Mutating a nanobody against a bacterial ArsR/SmtB regulator

The target is a bacterial transcription factor of the ArsR/SmtB family of metalloregulators. Its binding site is largely helical and mixes nonpolar side chains with charged and polar ones.

Target sequence: MDDKLLDELSLRAEIFKAMGHPSRLLILDTLAVGPRPVTDLANLVGDNMSTVSRHLSVLRTAGLIDSRRSANQIFYYLKVPCLPRFSACIQAEVKNRRKSRREDGSEPKCTQDCGLGGLSCQEP

Starting nanobody (VHH): QVQLVESGGGLVQSGDSLRLSCTASGRIDDFLLMGWYRQAPGKRRELVADIIRGGGTYYADSVKGRFTISRDNTKDTVYLQMNSLKPEDTAVYYCNAYDNLRVVQYWGKGTQVTVSS

Folding the sequences together gives this model.
């Protein structure tokens, strides 16, 4: 693996590490519909303020979300709009594996593309 | 395809109450978020309130303390109880549901709420 390829894969790996927590996935799914202030986000996802703030910091450092001031509040928003579709593709594969009846080849297959170079959601 | 049907809008006086209902053609347990948006003439559509699966709620600052969102899974219906209505609440109110597994938002056709002074 050359150094440029390693650097590219390492950056992507850090994004996946930041996503690798149920509360952070819920936060990302919640932000898919629009920006939220931190206090209301804590109410929606069911965590206390300090826990949600720590999760937001992890996601922001990874470049997945950012904040902006609107009036007298700070709102968080999703920076990577294709991310919810990627998560949904993974969930579709999890559902297919629970059904576990793979015969006759290419079923089922994720047809959504979020700019990942032809990434398919299916996996044997 | 999910359909959302709103009801309960109308013309009322300042200080009155209304309850909006939004009934889904499918199970509301399948949605991560359900809620209400509103749009006044010449303004952008804004989120009024929503409720997440599991019961967490969000309210816009302009309606906190006056509006209450709730859900009834047995009727596949979400309600918006609107108390102490003001002329500024005049808008078309739209029901919204977000399916995070399909990454799809569903919208109702809207119901008019008019608050006269």
């Amino acid at each position: 693996m050359d150094d440029k390829l390693l650097d590219e894969l390492s950056l992507r790996a850090e994004i996946f590490k930041a996503m690798g927590h149920p509360s952070r996935l819920l936060i990302l799914d919640t932000l898919a519909v629009g920006p939220r202030p931190v206090t209301d986000l804590a109410n929606l996802v069911g965590d206390n303020m300090s826990t949600v703030s720590r999760h937001l910091s992890v996601l922001r450092t990874a470049g997945l979300i950012d904040s902006r001031r609107s009036a007298n509040q700070i709102f968080y928003y999703l920076k990577v709009p294709c991310l919810p579709r990627f998560s949904a593709c993974i969930q579709a594969e999890v559902k297919n594996r629970r059904k576990s009846r793979r015969e006759d080849g290419s079923e089922p297959k994720c047809t959504q593309d979020c700019g990942l170079g032809g990434l398919s959601c299916q996996e044997p | 395809q999910v359909q959302l049907v709103e009801s309960g809008g109308g013309l009322v006086q300042s200080g009155d109450s209304l309850r909006l209902s939004c009934t889904a053609s499918g199970r509301i347990d399948d949605f991560l978020l359900m809620g209400w948006y509103r749009q006044a003439p010449g303004k952008r559509r804004e989120l009024v309130a929503d409720i997440i699966r599991g019961g967490g709620t969000y309210y816009a600052d302009s309606v906190k303390g006056r509006f209450t969102i709730s859900r009834d899974n047995t009727k596949d219906t979400v309600y918006l109880q609107m108390n102490s209505l003001k002329p500024e609440d005049t808008a078309v109110y739209y029901c919204n549901a977000y399916d995070n597994l399909r990454v799809v938002q569903y919208w109702g056709k809207g119901t008019q709420v008019t608050v006269s002074s």

All structures and binding outcomes here are computed predictions, and none comes from an experiment. Residues are numbered sequentially along each chain, not by an antibody scheme. Each round mutates the current lead, the best binder so far.

1. In the binder's CDR3, Asn100 hydrogen-bonds to target Asp29, Leu101 rests on target Gln91, and Gln105 grazes target Val33. Is binding up, down or flat after N100P/L101A/Q105R? Result: Flat in the prediction, so the starting design stays. Pro100 and Ala101 make only glancing contacts, while binder Arg105 and Leu33 settle against target Val33. Gains there may offset the lost hydrogen bond and packing.

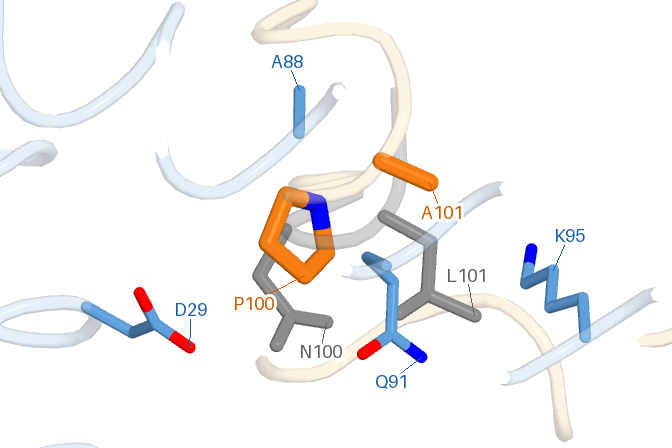
L101A and N100P beside target Asp29, Ala88, Gln91 and Lys95, with old side chains gray, new ones orange and target residues blue. Throughout, dashed lines are the polar contacts of just the one model drawn; the discussion ignores those that don't recur across predictions.

2. Binder Ile52 lies against target Leu26 and Leu44, binder Tyr98 covers target Ala32 and Val33, and binder Asn100 bonds to target Asp29. Does I52D/Y98T/N100Y outperform the current lead? Result: No, it is predicted to underperform badly. No reliable binding pose emerges. Placing a charge beside two leucines and removing the ring at 98 are both plausible costs.

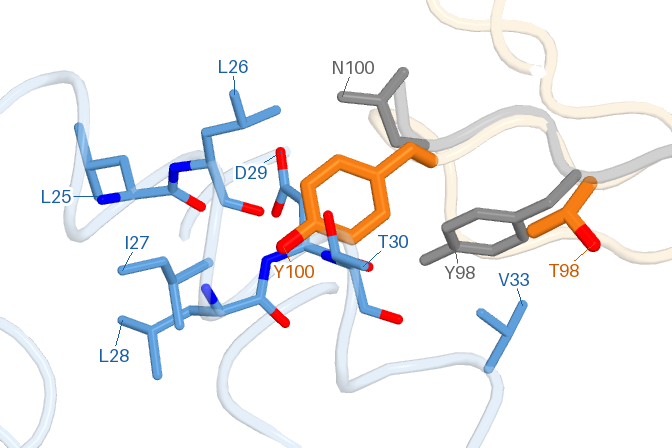
N100Y and Y98T overlaid on the earlier design's pose, near target Leu26, Asp29, Thr30 and Val33.

3. Binder Leu32 and Leu101 touch target Asp29 and Gln91 respectively, while binder Tyr59 has no lasting contact. Does L32Y/Y59L/L101I give the target a stronger partner? Result: No, a far weaker one in the model. The variant cannot be placed with certainty, so contacts do not explain the loss.

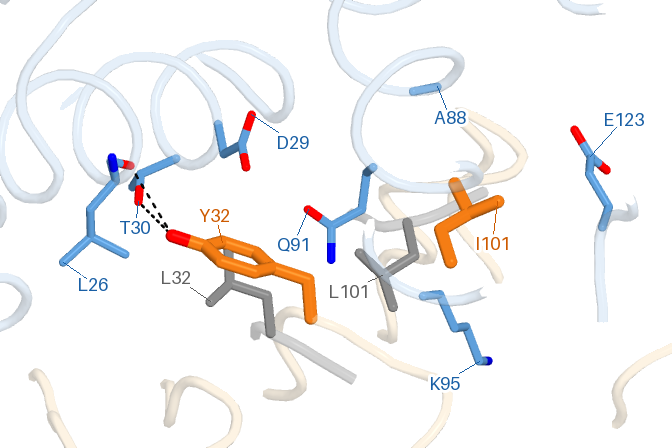
L32Y and L101I with target Leu26, Asp29, Gln91 and Lys95.

4. Binder Ile52 sits on target Leu26 and Leu44, and binder Gln105 brushes target Val33. Is there any binding benefit from I52N/Q105R? Result: Yes, a predicted benefit, and this becomes the current lead. Asn52 stays against target Leu44 and hydrogen-bonds to its backbone. Arg105 only skims target Val33, which binder Leu33 now presses against. The neutral amide's new bond is a likely contributor, though neither mutation is tested alone.

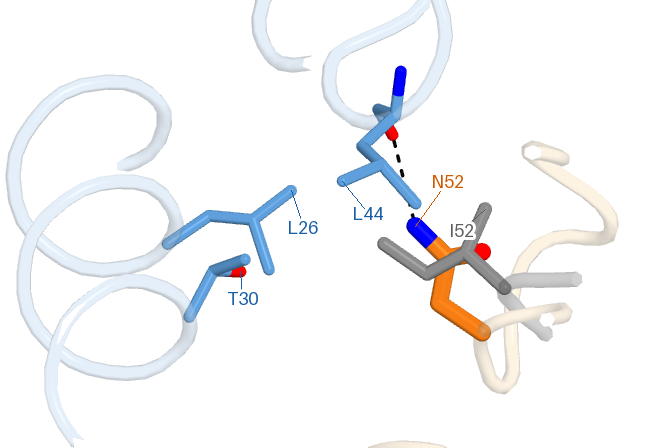
I52N beside target Leu26, Thr30 and Leu44.

5. Binder Tyr58 leans on target Asp40, binder Asn100 bonds to target Asp29, and binder Leu101 now spans target Gln91, Ala92 and Lys95. What does Y58S/N100S/L101Y do to affinity? Result: It raises predicted affinity greatly, and all three mutations are kept. Ser58 hydrogen-bonds to target Arg36 and nestles against target Asp40 and Leu44. Ser100 bonds to target Gln91, and Tyr101 lies along target Gln91 and Lys95. Binder Asn52 loses its packing but keeps its backbone bond. The smaller side chains at 58 and 100 may let both loops seat better.

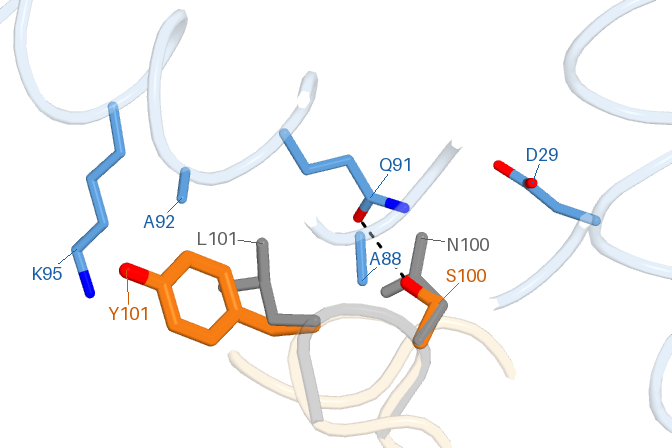
L101Y and N100S with target Asp29, Gln91, Ala92 and Lys95.

6. Binder Leu33 contacts target Val33, while binder Asn52 and Ser100 bond to the target's Leu44 backbone and Gln91. With L33N/N52H/S100Y, would the binder hold on more firmly? Result: No, much less firmly, as modelled. There is no dependable pose. Larger rings may not fit where the two small hydrogen-bonding residues sit.

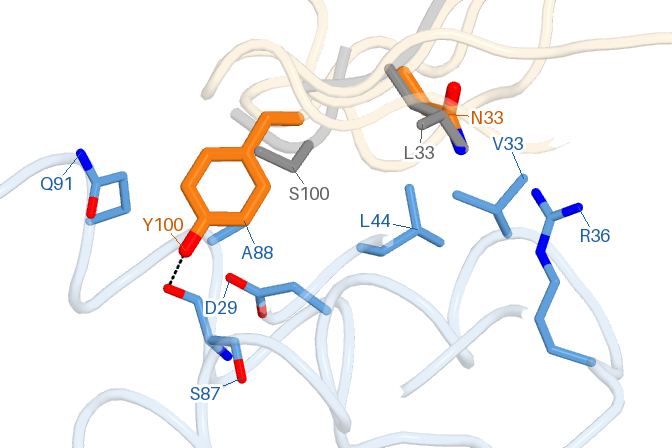
S100Y and L33N with target Asp29, Val33, Ala88 and Gln91.

7. Binder Asn52 holds the backbone of target Leu44, binder Tyr98 covers target Ala32 and Val33, and binder Arg105 just reaches that valine. Is binding up, down or flat after N52F/Y98V/R105V? Result: Sharply down in the prediction. The model finds no settled arrangement. Phenylalanine's side chain cannot replace the hydrogen bond, and valine probably covers less surface than tyrosine.

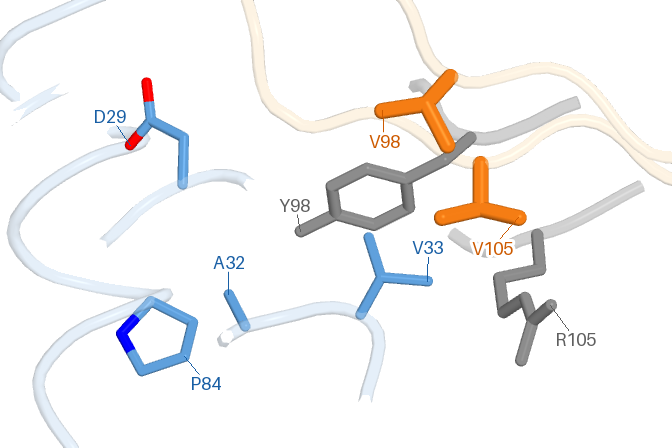
Y98V and R105V near target Asp29, Ala32, Val33 and Pro84.

8. Binder Asp50 forms a salt bridge with target Arg36, and binder Arg105 grazes target Val33. Does D50Y/R105T outperform the current lead? Result: No, its computed binding is far worse. Tyr50 lies against target Arg36 and hydrogen-bonds to it, while Thr105 makes no steady contact. Binder Ser58 switches its bond from target Arg36 to Asp40, and binder Asn52 regains packing on target Leu44. These contacts may be poor compensation for a lost charge pair.

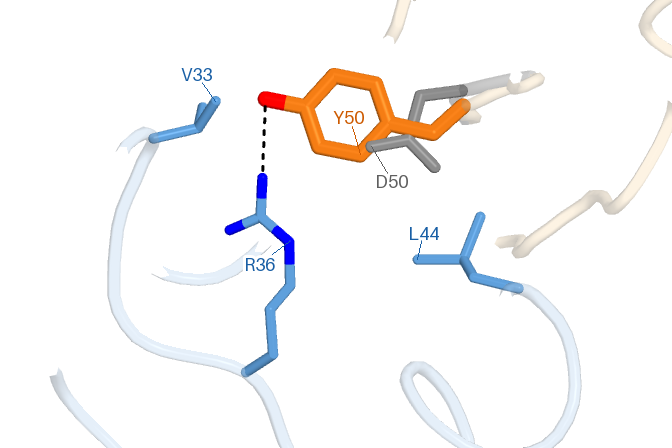
D50Y beside target Val33, Arg36 and Leu44.

9. Binder Leu33 meets target Val33, and binder Val103 fits against target Pro84 and Arg85. Does L33D/V103Y give the target a stronger partner? Result: No, a much weaker one is predicted. Its placement is uncertain. Aspartate probably suits a nonpolar neighbour poorly, and tyrosine may be too large at 103.

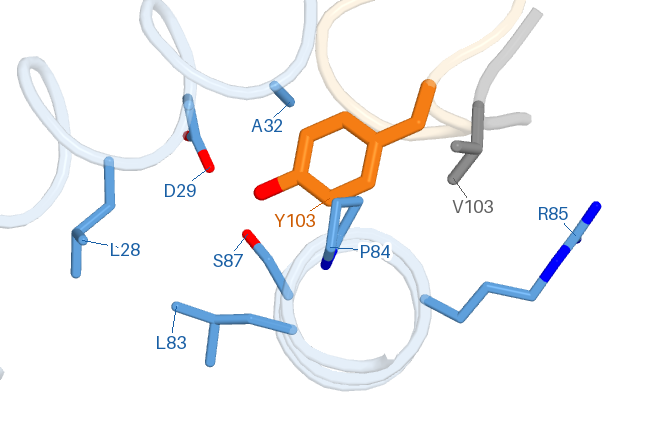
V103Y overlaid on the earlier design's pose, near target Ala32, Pro84 and Arg85.

10. Binder Leu32 rests on target Asp29, and binder Arg105 lightly touches target Val33. Is there any binding benefit from L32Y/R105V? Result: None, the pair is a large predicted liability. Tyr32 contacts target Leu26 and Asp29 and hydrogen-bonds to target Thr30, while Val105 has no stable partner. The contacts do not explain so large a drop, a reminder that a richer-looking interface need not be better.

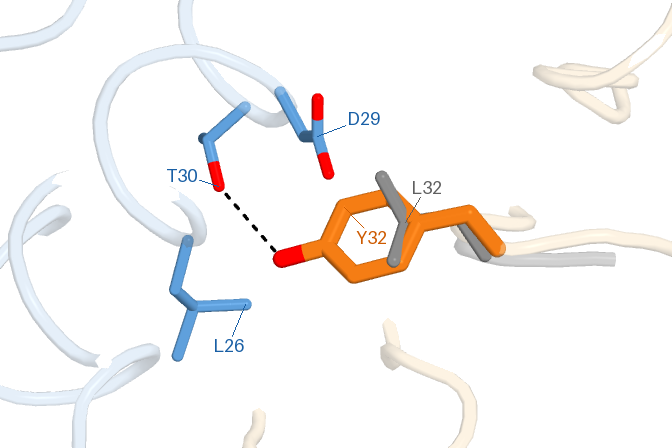
L32Y beside target Leu26, Asp29 and Thr30.

11. Binder Ser58 bonds to target Arg36 and touches target Asp40 and Leu44. Binder Leu32 meets target Asp29, and binder Val103 meets target Pro84 and Arg85. What does L32V/S58R/V103W do to affinity? Result: It lowers predicted affinity steeply. No trustworthy pose appears. Arg58 would bring bulk and like charge toward target Arg36, and Trp103 may crowd its site.

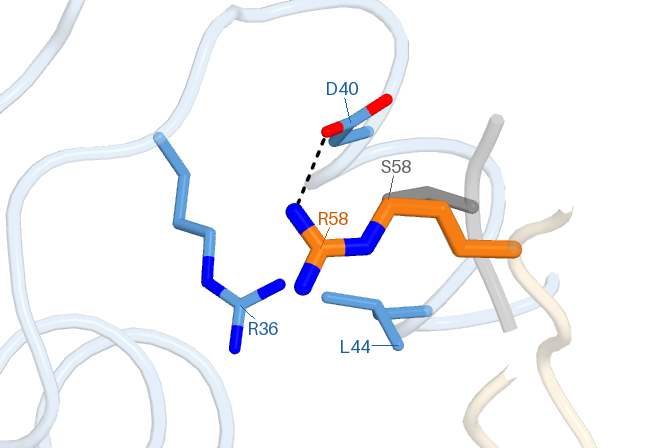
S58R with target Arg36, Asp40 and Leu44.

12. Binder Asn52 bonds to the target's Leu44 backbone, binder Tyr98 covers target Ala32 and Val33, and binder Tyr101 lies along target Gln91 and Lys95. Would N52F/Y98M/Y101I hold the target more firmly? Result: No, the expected hold is far looser. The binding geometry is unresolved. As in round 7, the amide at 52 and the ring at 98 go together, and either could matter.

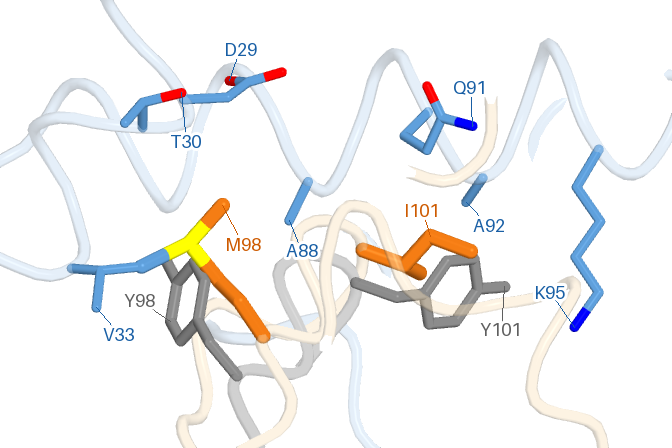
Y101I and Y98M with target Asp29, Val33, Gln91 and Lys95.

13. Binder Ser58 and Ser100 bond to target Arg36 and Gln91 respectively, and binder Arg105 skims target Val33. Is binding up, down or flat after S58Y/S100N/R105D? Result: Far down, as computed. No clear pose results. Tyr58 and Asn100 both allow a pose in earlier leads, so the charge reversal at 105 may add to the cost of losing the serines.

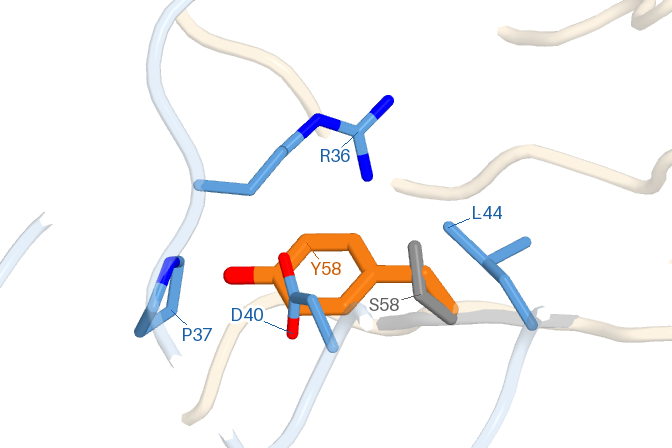
S58Y overlaid on the earlier design's pose, near target Arg36, Pro37, Asp40 and Leu44.

14. Binder Ser58 engages target Arg36, Asp40 and Leu44, and binder Tyr101 covers target Gln91 and Lys95. Does S58Y/Y101A outperform the current lead? Result: No, it underperforms by a wide predicted margin. Tyr58 retains only target Asp40, and Ala101 scarcely reaches the target. Binder Asn52 regains packing on target Leu44, but binder Asp50 now lies close to target Asp40. Repulsion between those acids and lost packing at 101 may both contribute.

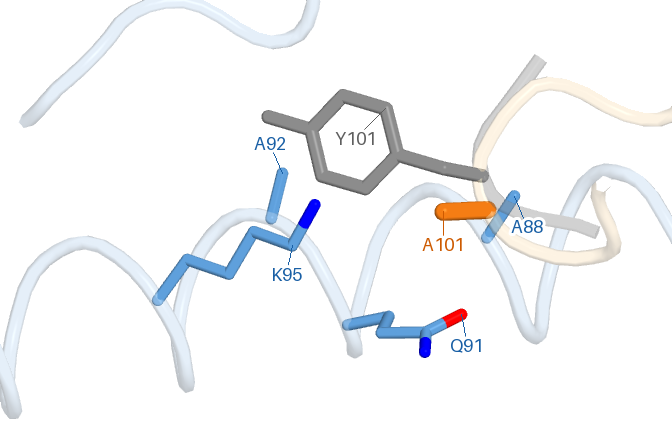
Y101A beside target Ala88, Gln91, Ala92 and Lys95.

15. Binder Thr57 brushes target Asn43 and Leu44, binder Ser58 engages target Arg36, Asp40 and Leu44, and binder Tyr101 covers target Gln91 and Lys95. Does T57H/S58A/Y101L give the target a stronger partner? Result: Yes, a stronger one in the prediction, and it becomes the current lead. His57 remains peripheral. Ala58 keeps the packing on target Asp40 and Leu44 without the bond to Arg36, and the restored Leu101 sits on target Gln91 and Ala92. This suggests that small size matters more than hydrogen bonding at 58, although no single mutation can be credited.

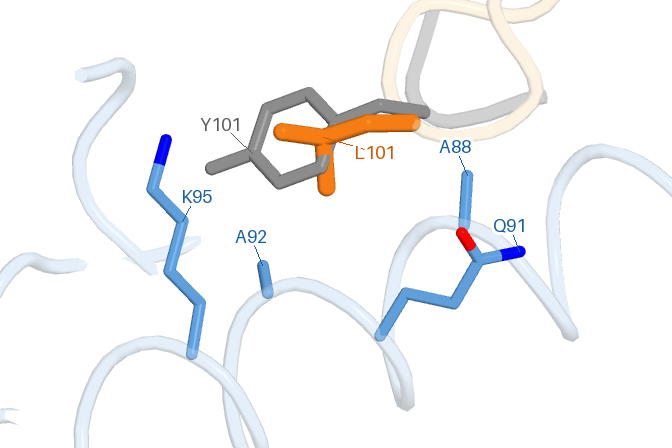
Y101L beside target Ala88, Gln91, Ala92 and Lys95.

16. Binder Tyr98 covers target Ala32 and Val33, binder Val103 meets target Pro84 and Arg85, and binder Arg105 now hydrogen-bonds to the backbone of target Val33. Is there any binding benefit from Y98R/V103Y/R105V? Result: None, the modelled penalty is large. Arg98 keeps only target Val33, Tyr103 keeps only target Pro84, and Val105 has no lasting contact. Binder Ser100 also loses its bond to target Gln91, so the cost appears spread across CDR3.

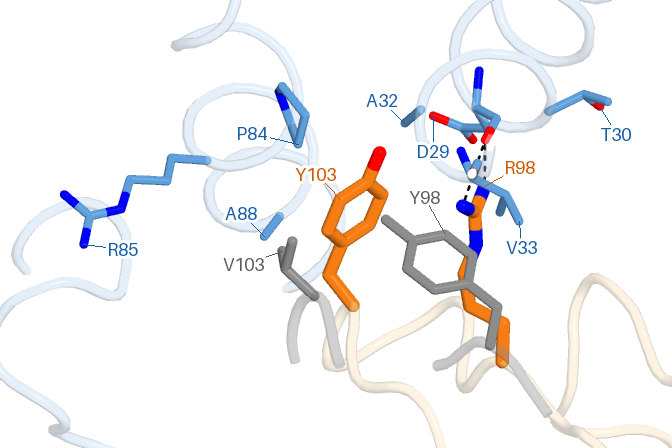
V103Y and Y98R with target Ala32, Val33, Pro84 and Arg85.

17. Binder Gly56 grazes target Asn43 and Leu44, binder Ala58 fits against target Asp40 and Leu44, and binder Tyr98 covers target Ala32 and Val33. What does G56V/A58Y/Y98F do to affinity? Result: It lowers computed affinity greatly. The model gives no convincing pose. Added bulk in CDR2 is a plausible cause, though the missing hydroxyl at 98 could also matter.

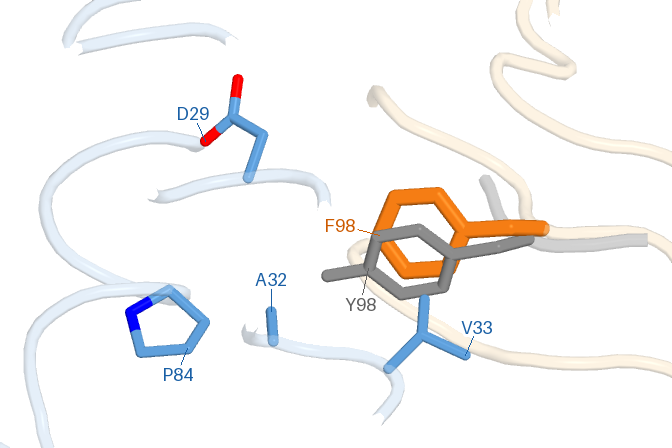
Y98F overlaid on the earlier design's pose, near target Asp29, Ala32, Val33 and Pro84.

18. Binder Leu32 rests on target Asp29, binder Gly56 skims target Asn43 and Leu44, and binder Ser100 bonds to target Gln91. With L32T/G56F/S100T, would the binder hold on more firmly? Result: No, far less firmly in the prediction. Phe56 gains contact with target Leu44 and Gly46. However, Thr32 hardly reaches target Asp29, and Thr100 lies against that aspartate instead of bonding to target Gln91. Those losses, or the loss of glycine's flexibility, may outweigh the new packing.

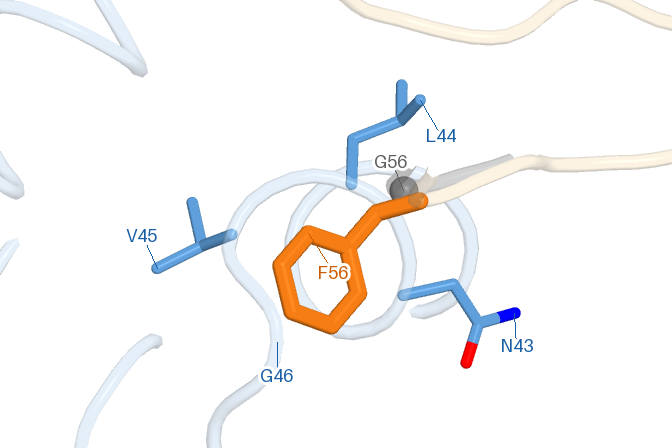
G56F beside target Asn43, Leu44, Val45 and Gly46.

The best design comes from round 15 and differs from the start by I52N/T57H/Y58A/N100S/Q105R. It is predicted to bind far better than the starting nanobody, with a well-defined modelled interface.

Final sequence: QVQLVESGGGLVQSGDSLRLSCTASGRIDDFLLMGWYRQAPGKRRELVADINRGGGHAYADSVKGRFTISRDNTKDTVYLQMNSLKPEDTAVYYCNAYDSLRVVRYWGKGTQVTVSS

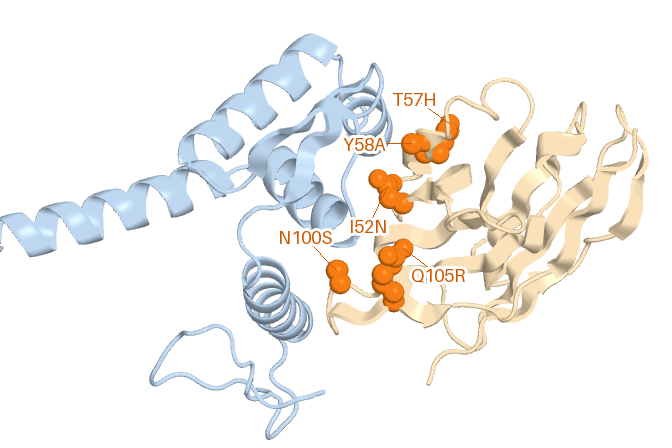
The whole final complex, with the target pale blue, the binder pale orange and side chains that differ from the start as orange spheres.

In the binder's CDR2, the predictions favor an acid at 50 to pair with target Arg36, a neutral amide at 52 to bond to the backbone of target Leu44, and a small alanine or serine at 58 against target Asp40 and Leu44. In CDR1, they favor leucines at 32 and 33, which end up against target Asp29 and Thr30.

In CDR3, they favor tyrosine at 98 over target Ala32 and Val33, serine at 100 bonding to target Gln91, and leucine or tyrosine at 101 along the same helix. A compact valine at 103 suits target Pro84 and Arg85, and arginine at 105 can reach the backbone of target Val33.

The predictions disfavor variants that remove the salt bridge, put an acid or ring at binder position 52, make 33 polar, replace Tyr98 or Arg105, or add bulk at 56, 58, 100 or 103. Because every round changes several residues, each of these preferences is an inference from combinations.